The binder covered a largely nonpolar surface on its target, an NAD(P)H-dependent oxidoreductase from Chitinibacteraceae. This surface combined a helical stretch near the end of the target's sequence with a helix end and loop near its beginning.

Target sequence: MNKNIKLVAISGSLRAASCNSALLRAVKAMAPIHIQVSLFEQMAFIPPFNPDINIDEFPLLAQLRDQIIAADGVLIASPEYAHGISGVMKNLLDWMVNTPAFVNKPVAILNAAPRAHHAFDSLKEVLTMMSANLLYEASITVPVIGEIKTTEAILRTPLICMDILKSLASFSEFDQATID

Starting binder, a 93-residue minibinder: MSEELFKELEKILEEFEEEMKKRGYSEEDLDEIRLIFMVIEKMFEMVPEEQKEKFVKLIKALGKPELKSGKIDFSDLQLKVIELFKKLQEKNQ

Computed backbone of the complex, before any changes:
């Protein structure tokens, strides 16, 4: 019997042709019915973090926070800019630091660039500091390079699809093991 | 019984590969189909138990026209497998 799993997927790129965004769309397209993947693609509308302002003043942010709190897990795909997390992704995480959204939250990092280890390492450190539960087996590096840059191209590539399915299955297996 | 259905699925995939060999498909073509088989087997694990028998039947039906065409477009076949997987799970809504 398959338990219903709710995942929030967050892209750290504003580019229309983002490989990271295309990867998350492919994850959503491949998710079985018991795994609901909600994509957050409105990063451009999140204001710069300001600790003097209540997150509830921004309905989009407050809604995302509440979605993450209610979710069984989070998928993050971010490009590497200047050897670090993209600015928009770090900005979102800054807004979430003083919320319960990531506390003990299962998180997988999906990396569309094999050589982007600085961003991956930085995300791991930030999420650990936020008390997230990083799922090692669900976090993958997918070689989305060359001609494999669109969601359709990803879905036509069996090896990448296999990695996506393994990542999704890890959330189901983790939830089972935690309960038992 | 998932174990029995999985064995049936494996037999269907093996028979497909054997027929490709009889028709003279290259080792490169066989390698391509084996990658797609791995996806199909993983999908079987993830399909709800009550739909696994239907999944196996649909995979079998998908393969017959592909062999008769005489030229398999593996990229298109991969996409068809994904569409089948998604539509199967949506049919109960």

The binder's second helix lay along target P158, L159, M162 and L165, while its fourth ran from target R156 past M30 to P32 and I33. All structures and binding effects described here were computed, not measured.

Round 1 tried V39F/K86L. Binder V39, in the second helix, rested on target P158, and K86, in the fourth, grazed target A29. Predicted affinity fell sharply, and the complex could not be modelled with confidence. A phenyl ring may have been too large for the space at 39, though either substitution could have been responsible.

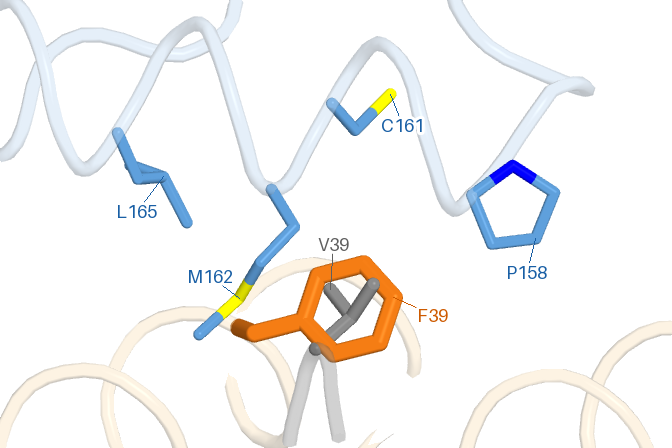
V39F near target P158, C161, M162 and L165, with the old side chain gray, the new one orange and target residues blue. The close-ups each come from a single predicted structure, whose polar contacts are dashed; the description keeps to bonds found in a majority of the models.

Round 2 returned to the starting binder for E32F/L35Q, both in the second helix. E32 had no consistent partner, while L35 lay against target P158 and L159. The predicted effect was positive, and the pair became the running best. Q35 kept the leucine's contacts, and F32 reached target P158, as did the unchanged I36. Aromatic rings stack well on proline, a plausible source of the gain.

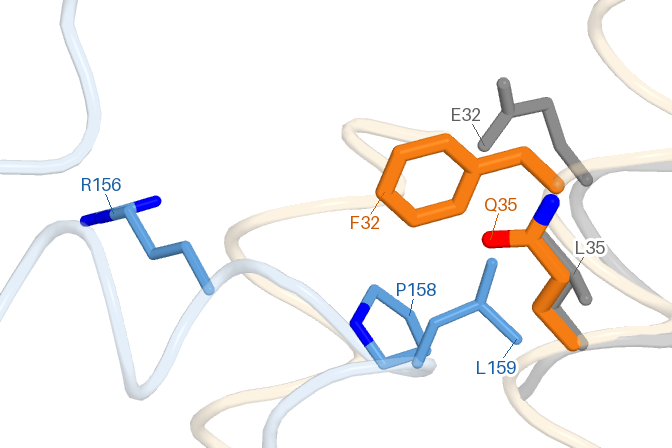
E32F/L35Q beside target R156, P158 and L159.

Round 3, F32L/E90L, replaced that ring on target P158 and a loop glutamate that skimmed target I33. Predicted affinity dropped steeply. L90 remained marginal and L32 lost steady contact, suggesting that leucine lacked the reach or flat face needed to cover the proline.

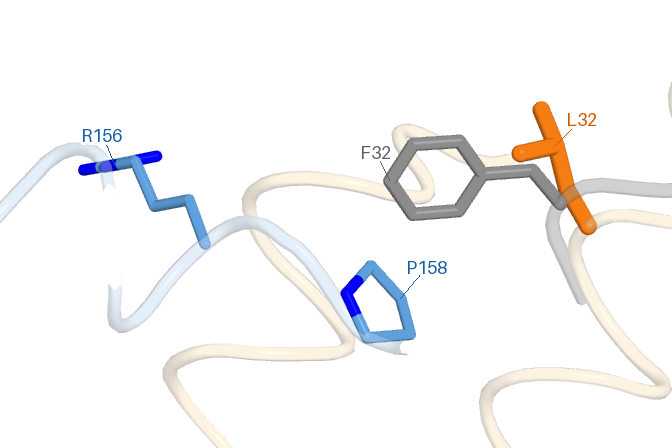
F32L with target R156 and P158.

In round 4, K42M/I82V changed a lysine lying across target M162, L165 and K166 and an isoleucine touching target M30 and L155. Predicted affinity rose, and both substitutions were carried forward. Each kept its partners. Binder M38 also met target M162, and Q78 hydrogen-bonded to the backbone of target L155, while S75 lost its bond to target R156. Methionine probably suited position 42 by keeping a long chain on nonpolar surface without placing a positive charge beside target K166.

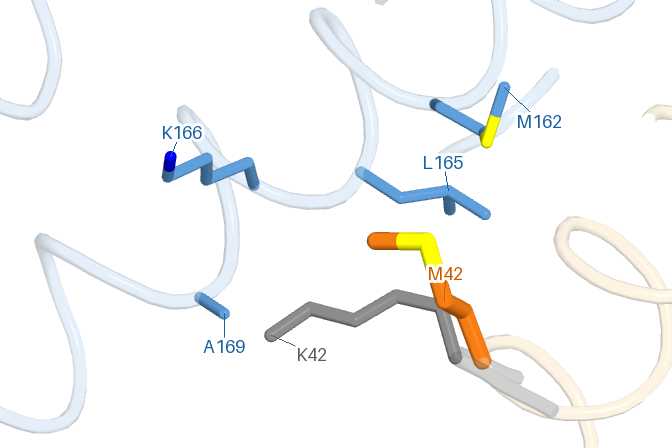
K42M among target M162, L165, K166 and A169.

Round 5 tested P48S/Q89M. Both original residues touched target I33, and Q89 also bonded to its backbone and contacted target P32. The predicted effect was strongly negative. S48 only brushed target N2, M89 kept the packing without the hydrogen bond, and binder F85 left target P32. Losing either a polar anchor or the proline's rigidity could have loosened this end of the interface.

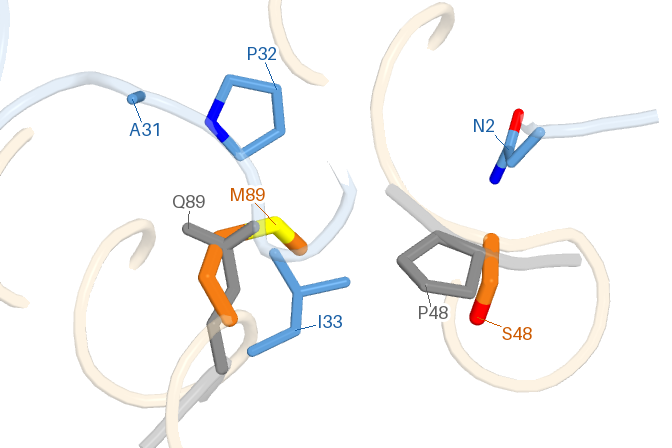
P48S/Q89M around target N2, A31, P32 and I33.

Round 6, P48Y/S75E, changed the same loop proline on target I33 and a serine at the fringe of target R156. Predicted affinity fell. Y48 spread over target N2, I33 and H34, and E75 leaned on the arginine, but binder D76 lost its salt bridge to it and V82 left target M30. The new acid may have disturbed an existing charge pair without replacing it.

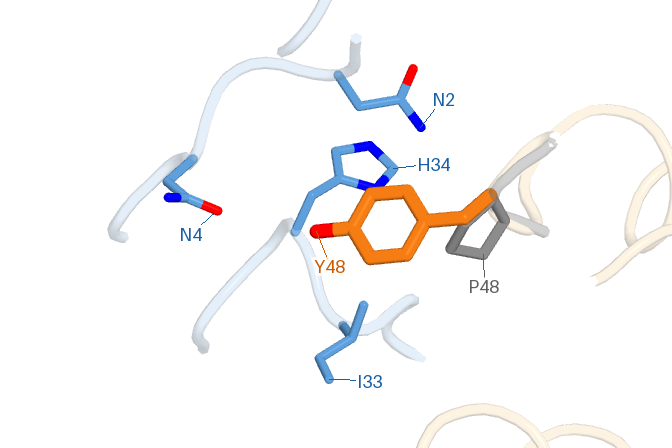
P48Y with target N2, N4, I33 and H34.

Round 7 introduced V39N/E50F/D76S. V39 sat on target P158, E50 in the third helix had no regular partner, and D76 paired with target R156. The predicted effect was negative. N39 bonded to the backbone of target P158 and S75 to the arginine, while F50 found nothing. The salt bridge vanished, as did Q78's backbone bond, and the new bonds apparently could not repay these losses or the cost of a polar group at 39.

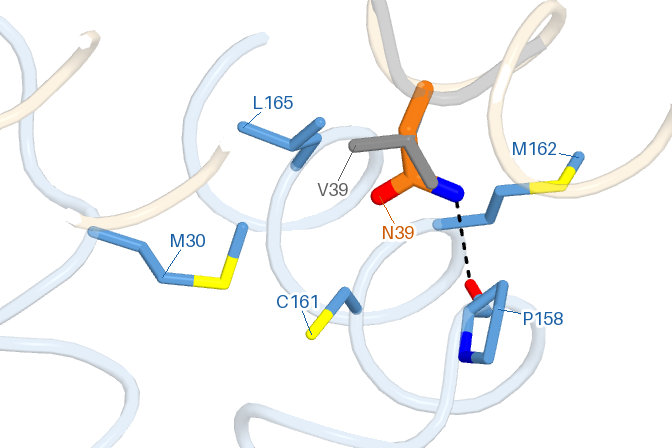
V39N amid target M30, P158, C161, M162 and L165.

In round 8, Q35F/M38V/K86F altered the residues touching target P158 and L159, target M162, and target A29, respectively. Predicted affinity fell a long way. No reliable binding arrangement emerged, so contacts could not explain the result.

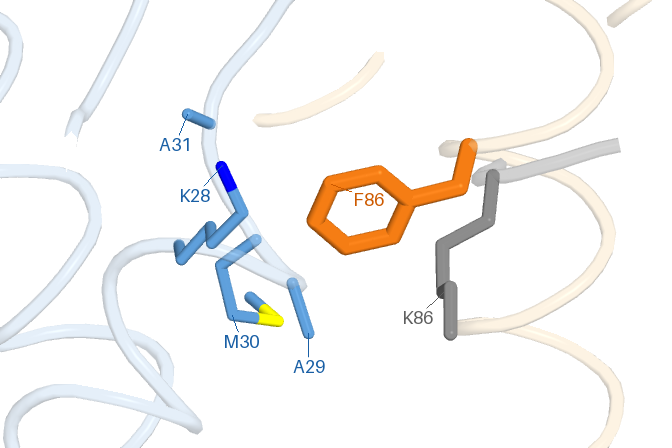
K86F near target K28, A29, M30 and A31, with the variant laid onto the earlier design's pose.

Round 9 made Q35N/M42Q, where Q35 lay on target P158 and L159 and M42 spanned target M162, L165 and K166. The predicted effect was large and negative. The binder docked differently, with N35 bonding to the backbone of target M30 and Q42 to that of target L155. Shortening one side chain and making the other polar probably weakened the packing that held the helix in place.

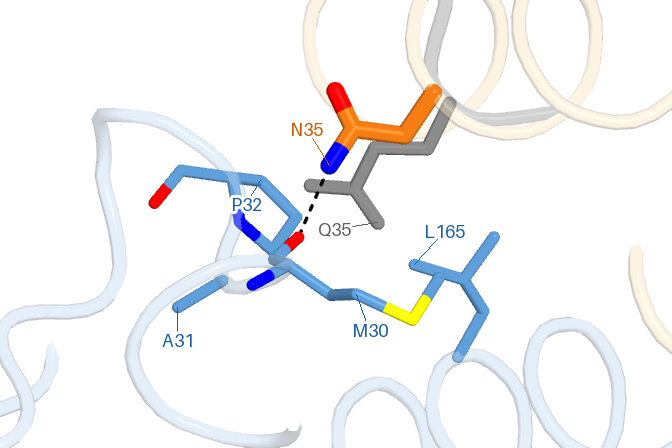
Q35N with target M30, A31, P32 and L165, the old binder laid onto the new pose.

Round 10, F32W/M43F, enlarged the ring on target P158 and a methionine that only grazed target M30 and L165. Predicted affinity was essentially unchanged, so the running best stood. W32 stayed on the proline and F43 settled against both of its neighbors, but V82 lost target M30, perhaps trading one contact for another.

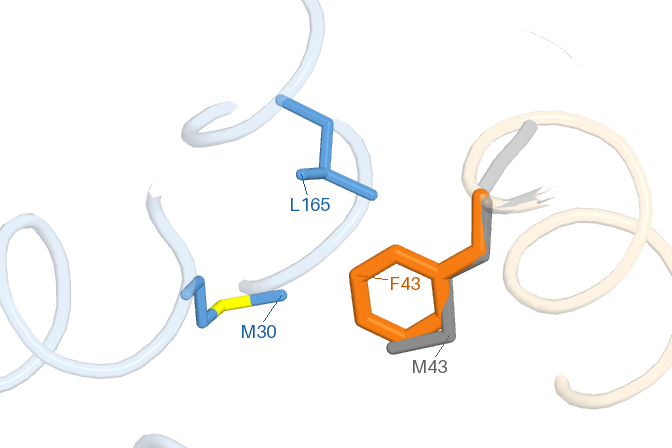
M43F beside target M30 and L165.

Round 11 combined I36T/F85Y/K86Q, at residues touching target P158, P32 and A29, respectively. Predicted affinity rose, making this the running best. T36 drew back from the proline, while Y85 and Q86 hydrogen-bonded to the backbones of target M30 and A29. Binder V39 gained target C161, K91 reached target I33 and S75 bonded to target R156, although V82 left target M30. Helix ends often expose backbone carbonyls, which may explain why hydrogen-bond donors suited this spot, but no substitution was tested alone.

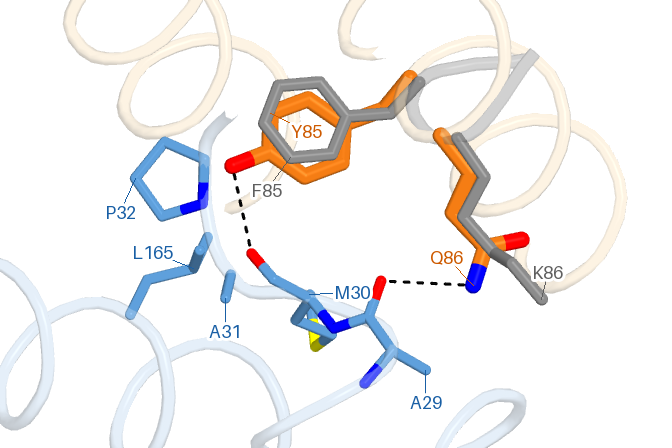
F85Y/K86Q with target A29, M30, A31, P32 and L165.

Round 12 tried M43W/S75Y/D76E. M43 was in slight contact with target M30 and L165, while S75 and D76 held target R156 by a hydrogen bond and a salt bridge. The predicted effect was heavily negative. W43 bonded to the backbone of target M30, but Y85 and Q86 lost their backbone bonds, and neither Y75 nor E76 kept its polar link to the arginine. The larger side chains seemed to disrupt both polar sites.

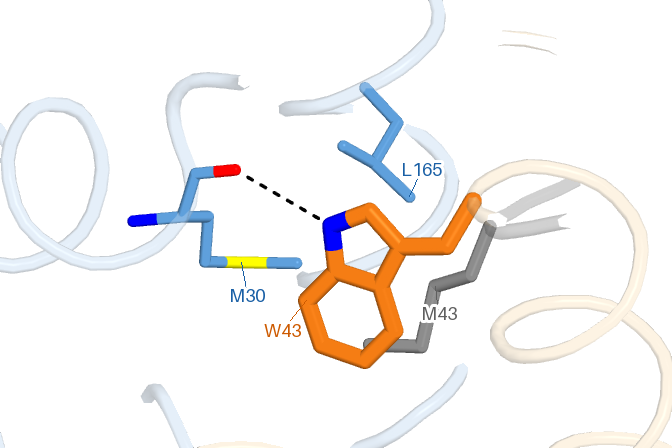
M43W against target M30 and L165.

Round 13, Q78M/Q86V, replaced the glutamines bonded to the backbones of target L155 and A29. The predicted effect was about neutral, and neither was kept. V86 hardly reached the alanine, while M78 retained the glutamine's contacts with target R156 and P158 and added target C161. Extra nonpolar packing may have offset the lost bonds, or those bonds contributed little.

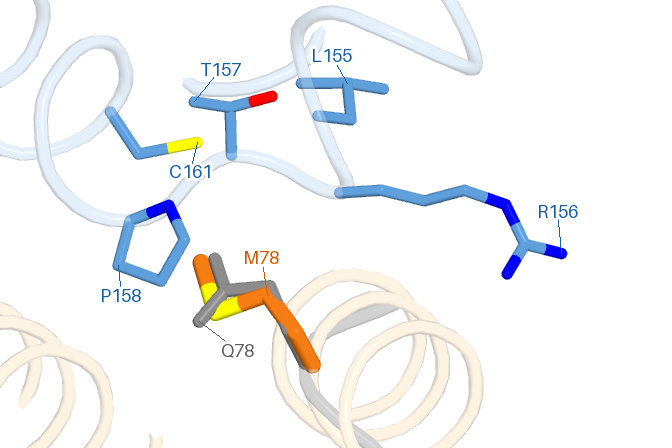
Q78M with target L155, R156, T157, P158 and C161.

In round 14, F32Y/Y85V changed the ring on target P158 and the tyrosine bonded to target M30. Predicted affinity fell markedly. Y32 stayed on the proline and added a bond to the backbone of target R156, whereas V85 merely skimmed target A31. Binder Q86 and Q89 lost their backbone bonds too, so removing the large ring at 85 was the likelier cause.

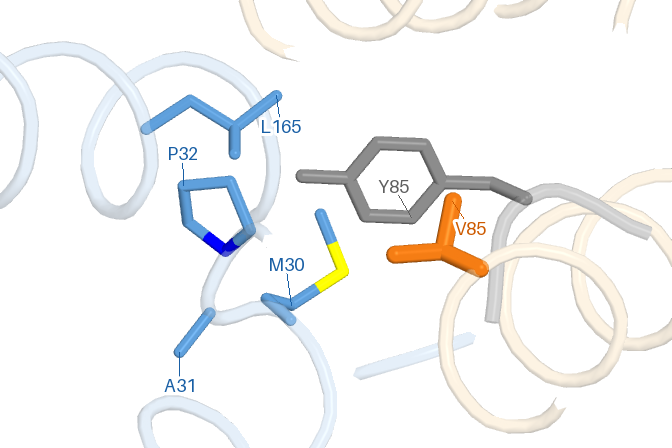
Y85V near target M30, A31, P32 and L165.

Round 15 tested K60R/L79F. K60, in the third helix, had no lasting target contact, and L79 touched target E152 and R156. Predicted affinity stayed about level, leaving the running best in place. R60 remained unengaged and F79 added target L155, suggesting room for a ring but little reward.

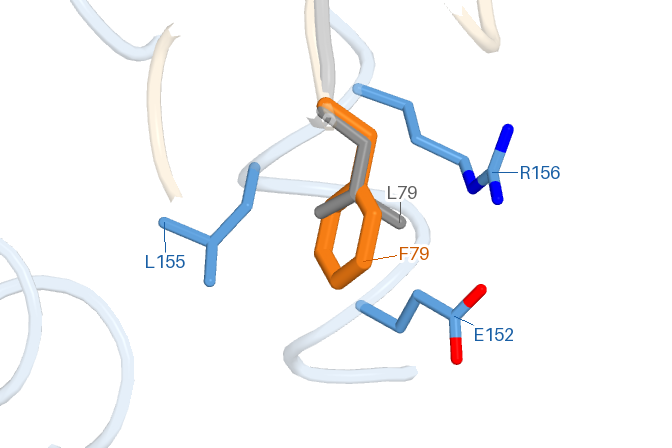
L79F alongside target E152, L155 and R156.

Round 16 made Q35N/Q78V/V82I. Q35 contacted target P158 and L159, Q78 bonded to the backbone of target L155, and V82 lay against that leucine. The predicted effect was severely negative. N35 traded the proline for target M162, V78 could not hydrogen-bond, and I82 kept its partner. Since methionine had been tolerated at 78, lost reach at 35 or 78 seemed a better explanation than the missing bond.

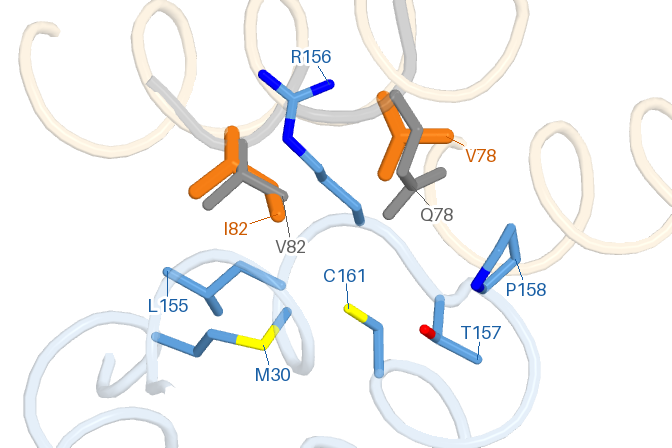
Q78V/V82I with target M30, L155, R156, T157, P158 and C161.

Round 17, Q35E/M38K/V39A, changed second-helix residues that together covered target P158, L159, C161 and M162. Predicted affinity fell substantially. The binder shifted, E35 and K38 disengaged, and A39 kept only target M162, while F32 and M42 lost target P158 and M162, respectively. Adding charges and shrinking the valine probably undermined the nonpolar center of the interface.

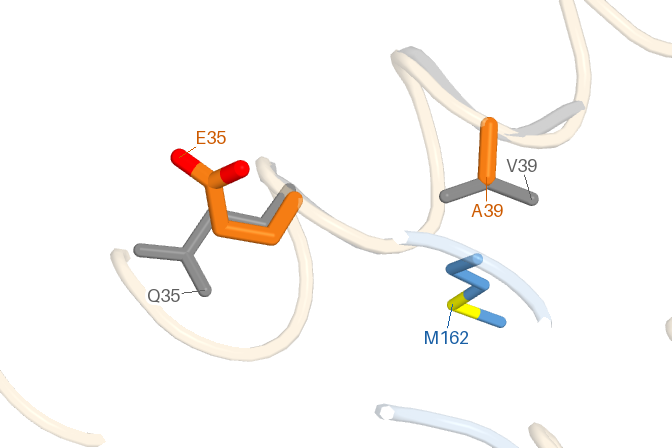
Q35E/V39A with target M162, the old binder laid onto the new pose.

The best design overall came from round 11 and carried E32F/L35Q/I36T/K42M/I82V/F85Y/K86Q. Its interface was modelled with confidence, and its predicted affinity was far above that of the starting binder.

Final sequence: MSEELFKELEKILEEFEEEMKKRGYSEEDLDFIRQTFMVIEMMFEMVPEEQKEKFVKLIKALGKPELKSGKIDFSDLQLKVVELYQKLQEKNQ

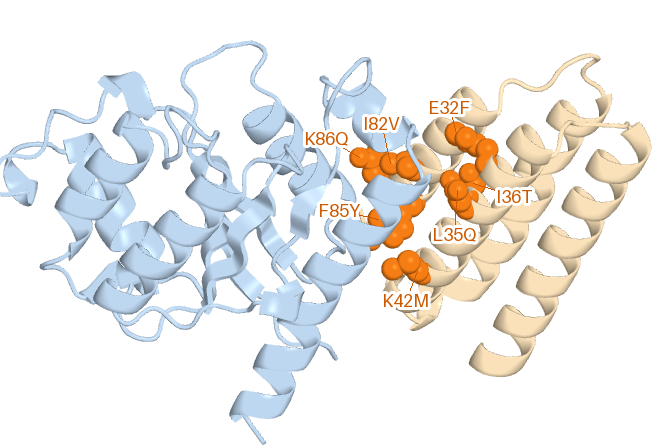
The final complex, with the target pale blue, the binder pale orange and side chains that differ from the start as orange spheres.

For this target, the predictions favored close, uncharged packing from P158 to A169, with hydrogen bonds on either side. On the binder's second helix, that meant an aromatic ring at 32, glutamine at 35, a compact valine at 39 and methionines at 38, 42 and 46. On the fourth, they favored short polar S75 and acidic D76 for target R156, a long side chain at 78, and valine at 82 against target L155. Tyrosine at 85 and glutamine at 89 engaged the backbone of target M30 and I33, while the bond from Q86 appeared more dispensable.

The predictions disfavored variants with charged or shortened side chains in the nonpolar center, a bulky ring at 39, no ring at 32 or 85, a replacement for P48, or a broken salt bridge to target R156. Larger rings at 43 and 79 brought no predicted gain despite added contacts. Because substitutions always came in groups, these preferences remained inferences about individual positions.